# A nanobody against a Burkholderia prolyl 4-hydroxylase domain

An aspartate stood out in this site, a negative charge on a target strand that continued into alanine and leucines. The target was the prolyl 4-hydroxylase alpha subunit Fe(2+) 2OG dioxygenase domain-containing protein of Burkholderia ubonensis, possibly just one domain of it. All structures and changes in binding described here were predicted, and none was measured.

Target sequence: MRYVATGSHFRFYRYREGQYFKPHRDGSQQDGQNESRVTAFFYLNDADGGETVPMPYGPREQWAYRPISPRAGDALLFEHRVWHEGRSVNSGEKYVLRTDLFYTERINLVES

Starting nanobody: QVQLVESGGGLVQAGGSLRLSCAASRRLFDFARMAWFRQAPGKEREFVAKIGPVLGATTYGDSVKGRFTISRDKGKNTVYLQMDSLKPEDTAVYYCAARRLIVLGGEFYEPYYWGQGTQVTVSS

Predicted complex (target, then binder):
């Protein structure tokens, strides 16, 4: 499958102090012959806590990658099948915009 | 193949203005935080400004706040640095940079991309 387009629908997430998102995987969407396979997170502000923690090998803390602190203007791309969590927001708020990348062929997110 | 290409550098009098351009590949432009850094001879590389994809959230280094403006033009896959009220201290090579955070195939990638740089010289 190859990259076709970024989805036209963006989801806006607001996390208040103390809010988190338990480990999960994102769902896939269909658009005709194309299907989404990659999540794009766009961090809209710097947050205190609220790290995104990828867990590619399963929803276990021992399998977690380095926590990714929300920083305004950063983008994080990951396959839908990657387990991940949002850690608790320590103070203030966290704003994230999500969209999906649609494919019909093999994906290649790392440019060489 | 990913390239960042800066342009717009040159010689300018103190108090003058310049606009730098950074052309990027579409994938970098769409999904990377873009930034400008500068380096004067004998000094460490200094952060100047950054702009996020999509909504274009901006951040500036303290030494340039109020004088420089970073912006983006989606139609041209280009990021600009408008530099006003230039000072001799702004003399440096200016670099365009991009960063993405990717988790793919069970691997974490944090690729960084740098342009070749463009010289800005501010005469007193």
């Amino acid at each position: 499958m190859r990259y076709v387009a970024t989805g036209s629908h963006f989801r806006f997430y607001r996390y208040r102090e103390g809010q988190y998102f338990k480990p999960h995987r994102d769902g896939s969407q269909q658009d005709g012959q194309n299907e989404s396979r990659v999540t794009a997170f766009f961090y809209l502000n710097d947050a205190d806590g609220g790290e995104t923690v990828p867990m590619p090998y399963g929803p276990r803390e021992q399998w977690a990658y380095r926590p990714i602190s929300p920083r305004a203007g950063d983008a994080l791309l990951f396959e839908h099948r990657v387990w991940h969590e949002g850690r608790s927001v320590n103070s203030g708020e966290k704003y994230v915009l999500r969209t999906d990348l649609f494919y019909t062929e093999r994906i290649n997110l790392v440019e060489s | 193949q990913v390239q960042l290409v800066e342009s717009g550098g040159g010689l300018v009098q103190a108090g003058g203005s310049l606009r730098l351009s950074c052309a990027a590949s579409r994938r970098l432009f769409d999904f990377a935080r873009m930034a400008w850094f500068r380096q004067a001879p004998g000094k460490e590389r200094e952060f100047v400004a950054k702009i996020g994809p999509v909504l274009g959230a901006t951040t500036y280094g303290d030494s340039v706040k109020g004088r420089f403006t970073i912006s983006r033009d989606k139609g041209k896959n280009t990021v600009y640095l408008q530099m006003d009220s230039l000072k001799p201290e702004d003399t440096a090579v200016y670099y365009c940079a991009a960063r993405r955070l990717i988790v793919l195939g069970g691997e974490f990638y944090e690729p960084y991309y740098w342009g070749q740089g463009t010289q800005v010289t501010v005469s007193s």

Numbering runs sequentially along each chain, without an antibody scheme. The aspartate, target Asp74, formed salt bridges with binder Arg33 and Arg99. The binder's CDR3 paired backbone to backbone with target Ala75, Leu77 and Glu79, while CDR1 and CDR2 covered a hydrophobic patch around target Phe42. Each step made replacements in the binder and was compared with the template, the best design up to that point.

## Step 1: Leu55Met and Tyr113Leu

Together, Leu55Met and Tyr113Leu decreased predicted affinity. Leu55 in CDR2 had rested against target Leu44, while Tyr113 in CDR3 had no stable contact with the target. The variant could not be placed reliably, and neither replacement could be singled out. The starting design remained the template.

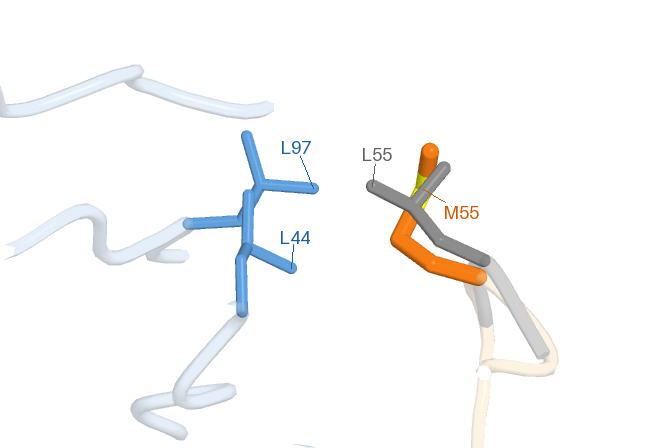
Leu55Met near target Leu44 and Leu97, with the old side chain gray, the new one orange and target residues blue. In every panel, a dashed line is a polar contact in that particular model; the discussion ignores those that don't recur across predictions.

## Step 2: Arg100Leu

Predicted affinity increased with Arg100Leu in CDR3. The arginine had hydrogen-bonded to the backbone of target Leu109, whereas the leucine lightly brushed target Ala75 and Leu77. A nonpolar side chain probably suited this surface better, although contacts also shifted elsewhere: binder Arg27 reached target Tyr3, and binder Val103 lost its backbone bond to target Glu79. Leu100 entered the template.

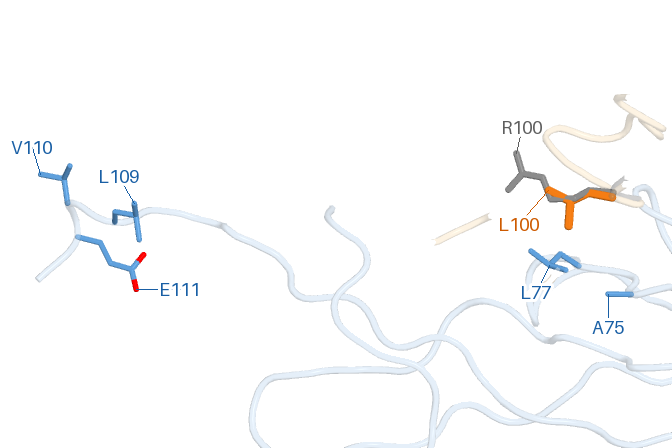
Arg100Leu with target Ala75, Leu77 and Leu109.

## Step 3: Phe31Ile

Phe31Ile in CDR1 left predicted affinity about the same. Isoleucine kept the ring's contacts with target Phe42, Leu77 and Leu101, though not Thr6. Hydrophobic bulk apparently sufficed here, aromatic or not. The template kept Phe31.

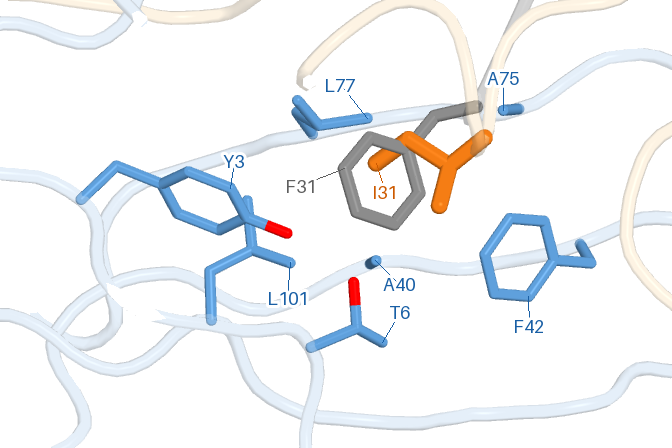
Phe31Ile with target Thr6, Phe42, Leu77 and Leu101.

## Step 4: Phe31Pro

At the same position, Phe31Pro decreased predicted affinity sharply and was discarded. No dependable binding arrangement emerged. Proline is shorter than phenylalanine or isoleucine and restricts the backbone, so it may have left the patch around target Phe42 uncovered or distorted CDR1.

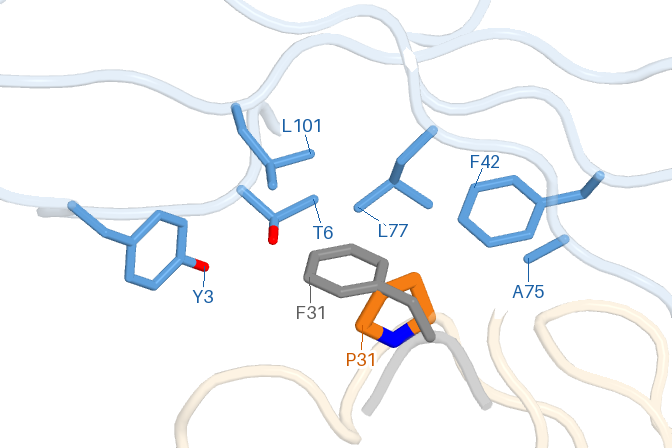
Phe31Pro with target Thr6, Phe42, Leu77 and Leu101.

## Step 5: Val54Met

Val54Met in CDR2 made little difference to predicted affinity. Both side chains lay against target Phe10 and Phe42, so the longer, more flexible methionine found no new partner. Val54 stayed.

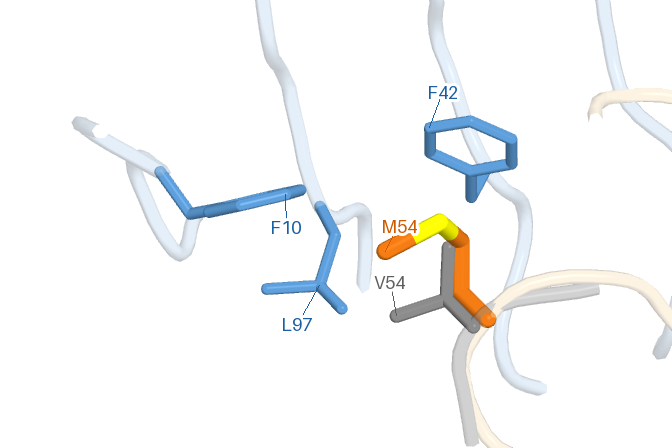
Val54Met with target Phe10 and Phe42.

## Step 6: Leu101Val

A decrease in predicted affinity followed Leu101Val in CDR3. The backbone hydrogen bonds to target Ala75 and Leu77 survived, as did packing against Leu76, but the side chain exchanged target Asp74 for Ile68. Leucine's longer reach may have fitted better, though the contacts gave no clear explanation. The template kept leucine.

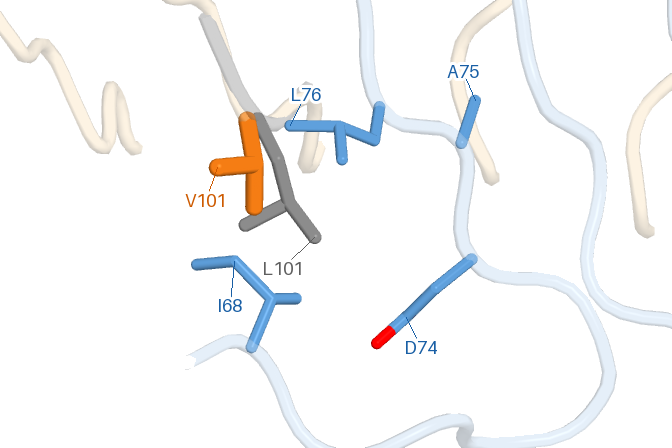
Leu101Val with target Ile68, Asp74, Ala75 and Leu76.

## Step 7: Pro53Tyr and Leu104Phe

Pro53Tyr in CDR2 and Leu104Phe in CDR3 jointly increased predicted affinity. Tyr53 kept proline's contact with target Phe42 but lost Gly73. Leu104 had touched only target Glu79, whereas the phenylalanine also spread over Val38, Leu77 and Phe78, a surface suited to a broad nonpolar ring. Binder Val103 regained its backbone bond to target Glu79, and binder Arg27 bonded to the backbone of target Tyr3. Credit could not be divided between the replacements, and both were carried forward.

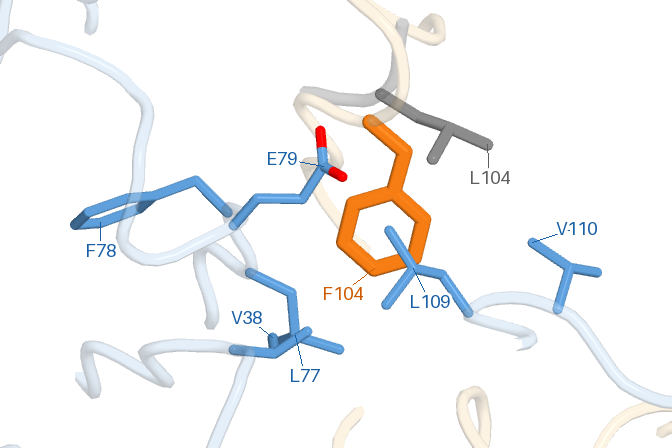
Leu104Phe with target Val38, Leu77, Phe78 and Glu79.

## Step 8: Arg99Tyr

Predicted affinity decreased steeply with Arg99Tyr in CDR3. The arginine had lain against target Asp74 and formed a salt bridge with it. Neutral tyrosine could not supply that charge, which may be why the complex had no convincing model. The template was unchanged.

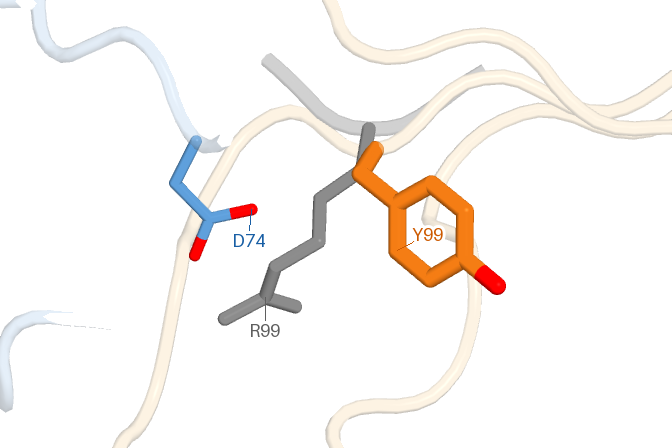
Arg99Tyr near target Asp74, with the variant overlaid on the earlier design's pose.

## Step 9: Phe104Val

Phe104Val decreased predicted affinity. Valine still touched target Glu79 and picked up Leu109, but lost Val38, Leu77 and Phe78. This suggested that the ring's coverage mattered, and Phe104 was retained.

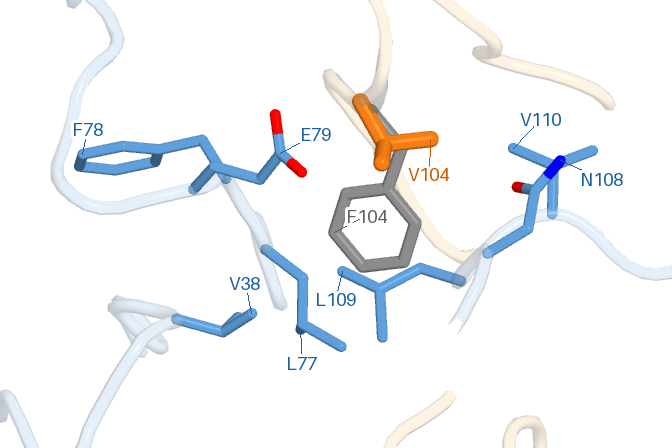
Phe104Val with target Val38, Leu77, Phe78, Glu79 and Leu109.

## Step 10: Arg99Ala

Arg99Ala brought a large decrease in predicted affinity and was dropped. Again the binder had no reliable placement. Alanine is too small to crowd target Asp74, so the missing salt bridge was a likelier explanation than a clash.

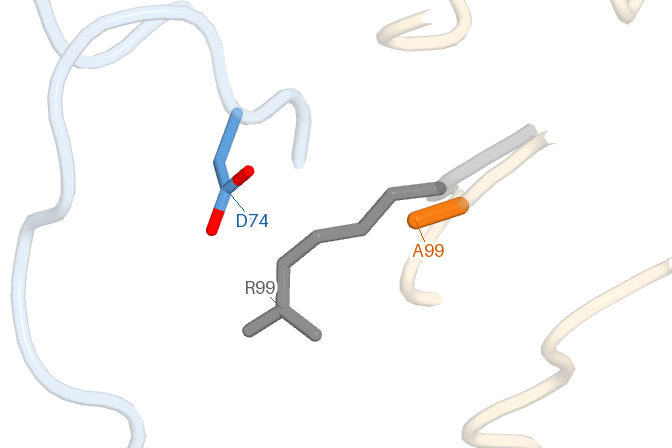
Arg99Ala near target Asp74.

## Step 11: Arg99Trp and Glu110Arg

With Arg99Trp and Glu110Arg, both in CDR3, predicted affinity decreased greatly. The original residues had formed salt bridges with target Asp74 and Arg66, respectively, and the variant's position was uncertain. Arginine at 110 might repel target Arg66, but losing Arg99 alone had already been very costly, so the role of Glu110 stayed unresolved. Neither replacement was kept.

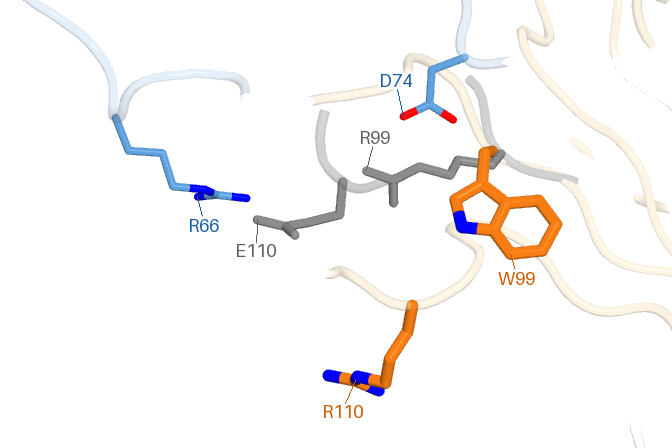
Arg99Trp and Glu110Arg near target Asp74 and Arg66, with the variant overlaid on the earlier design's pose.

## Step 12: Leu28Asn

Predicted affinity held roughly steady after Leu28Asn in CDR1. Leucine had touched target Leu77, while the polar asparagine had no lasting partner. Binder Arg27 also let go of target Tyr3, but binder Lys50 gained a hydrogen bond to the backbone of target Ala72, perhaps compensating. The template kept Leu28.

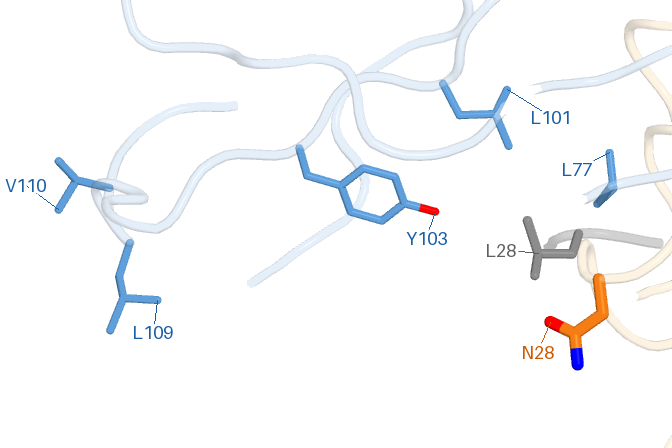
Leu28Asn with target Leu77, Leu101 and Tyr103.

## Step 13: Glu107Gly

Glu107Gly in CDR3 was essentially neutral for predicted affinity. A hydrogen bond from the backbone of Glu107 to target Tyr65 disappeared, along with binder Val103's packing on that tyrosine. These loop contacts seemed dispensable, and the template stood.

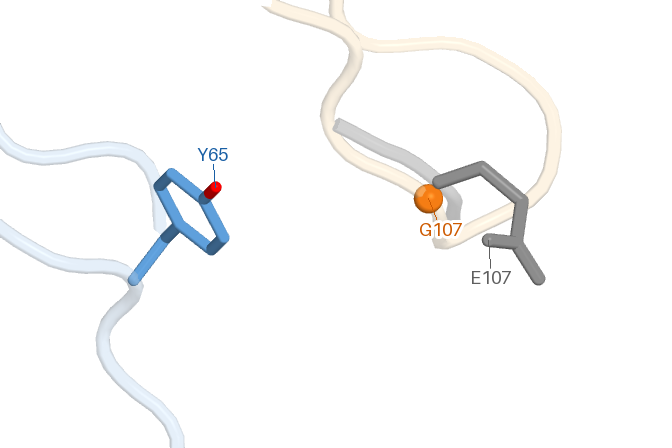
Glu107Gly near target Tyr65.

## Step 14: Arg99Leu

Arg99Leu strongly decreased predicted affinity, and Arg99 stayed. The model again failed to settle on an interface. Aromatic, small and aliphatic substitutes had now fared alike, pointing to what they all lacked: a positive charge that could reach target Asp74.

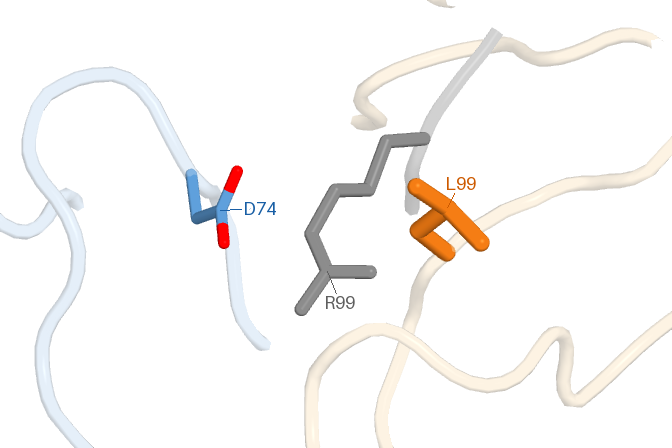
Arg99Leu near target Asp74.

## Step 15: Gly105Ile

Gly105Ile in CDR3 increased predicted affinity. Glycine had offered only a backbone hydrogen bond to target Glu79. Isoleucine preserved it and added packing against target Pro56, Arg81 and Val82. Covering these loop residues apparently outweighed the loss of binder Val103's contacts with target Phe78 and Val82 and of binder Gly106's bond to target Tyr65. Ile105 joined the template.

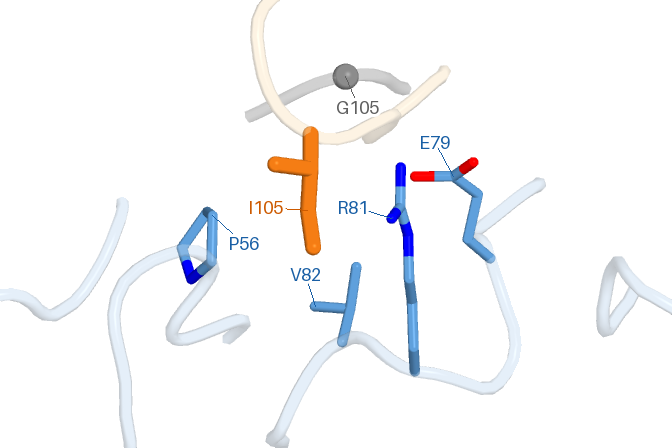
Gly105Ile with target Pro56, Glu79, Arg81 and Val82.

## Step 16: Ile102Tyr

Ile102Tyr in CDR3 produced a large decrease in predicted affinity and was not adopted. Both residues touched target Leu77, so the contacts did not explain the result. The bigger ring may have fitted poorly in the middle of the paired strand.

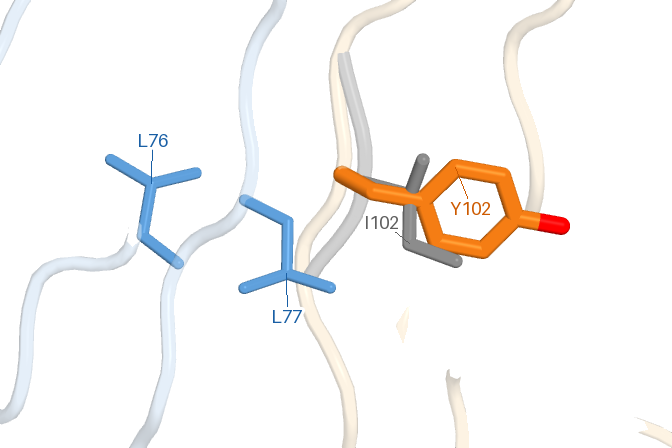
Ile102Tyr with target Leu76 and Leu77.

## Step 17: Arg27Val

Predicted affinity decreased sharply on making Arg27Val in CDR1. Arginine had lain along target Tyr3 and hydrogen-bonded to the backbone of Tyr3 and Val4, whereas valine only grazed target Leu77. Binder Arg26 took up a bond to target Val4, apparently without making good the loss. A long hydrogen-bond donor seemed useful in this template, although step 12 had tolerated losing the Tyr3 contacts. Arg27 was retained.

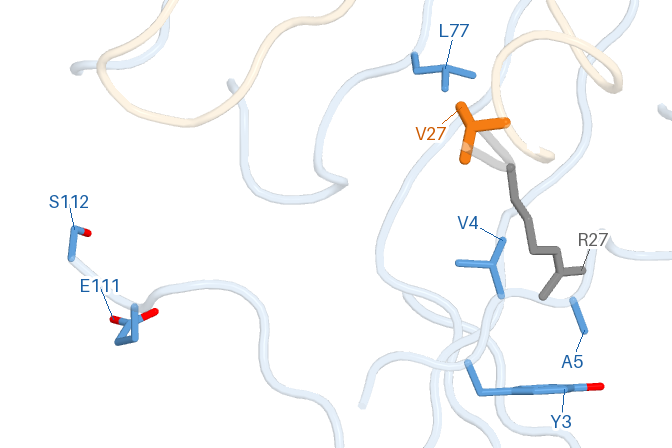
Arg27Val with target Tyr3, Val4 and Leu77.

## Step 18: Tyr53Ala

Tyr53Ala decreased predicted affinity and was set aside. Alanine lost the contact with target Phe42, and nearby binder Leu55 came away from target Leu44. A side chain able to reach Phe42 probably helped seat CDR2, though this did not show that tyrosine outdid the original proline.

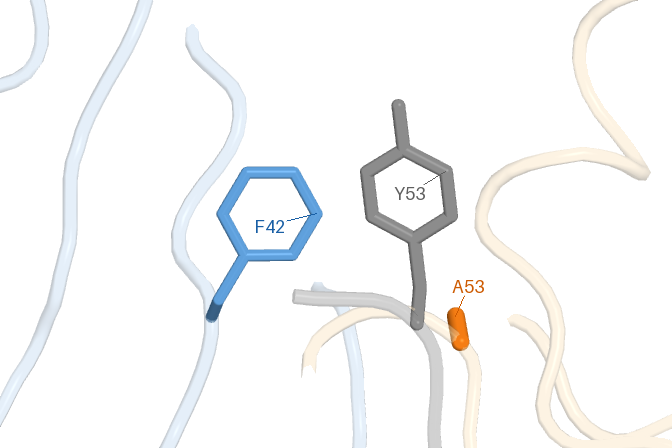
Tyr53Ala near target Phe42.

## The resulting design

The best design was the template from step 15, carrying Pro53Tyr, Arg100Leu, Leu104Phe and Gly105Ile. Its predicted affinity was far above that of the start, and its interface was modelled with confidence.

Final nanobody: QVQLVESGGGLVQAGGSLRLSCAASRRLFDFARMAWFRQAPGKEREFVAKIGYVLGATTYGDSVKGRFTISRDKGKNTVYLQMDSLKPEDTAVYYCAARLLIVFIGEFYEPYYWGQGTQVTVSS

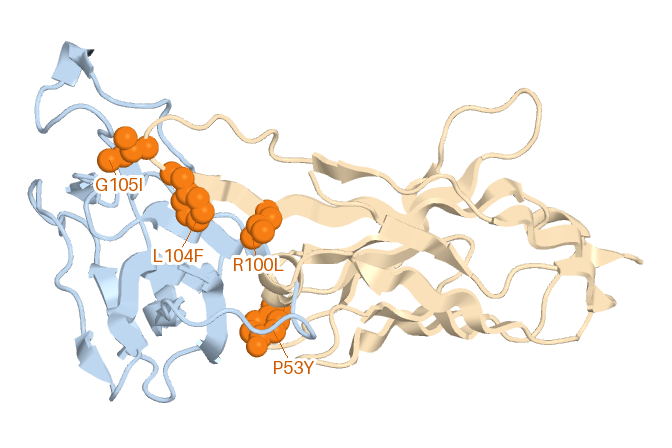
The whole final complex, with the target pale blue, the binder pale orange and side chains that differ from the start as orange spheres.

## What the target wanted from a binder

The predictions favored arginine at binder position 99, joining Arg33 against target Asp74. Next came a hydrophobic CDR3 strand, its backbone paired with target Ala75, Leu77 and Glu79. Along it they favored leucine at 100 and 101, isoleucine at 102, a broad ring at 104 over target Val38 and Phe78, and isoleucine at 105 against target Pro56, Arg81 and Val82. Binder Val103 shared in the pairing but was never varied.

Around target Phe42, the predictions favored a sizeable hydrophobic residue at binder position 31, valine or methionine at 54, and tyrosine over alanine at 53. Binder Arg27 suited the backbone of target Tyr3 and Val4, while binder positions 28 and 107 tolerated the replacements tried.

The changes to avoid, by these predictions, were above all a neutral residue at 99, proline at 31, tyrosine at 102 and valine at 27, followed by smaller side chains at 53, 101 and 104.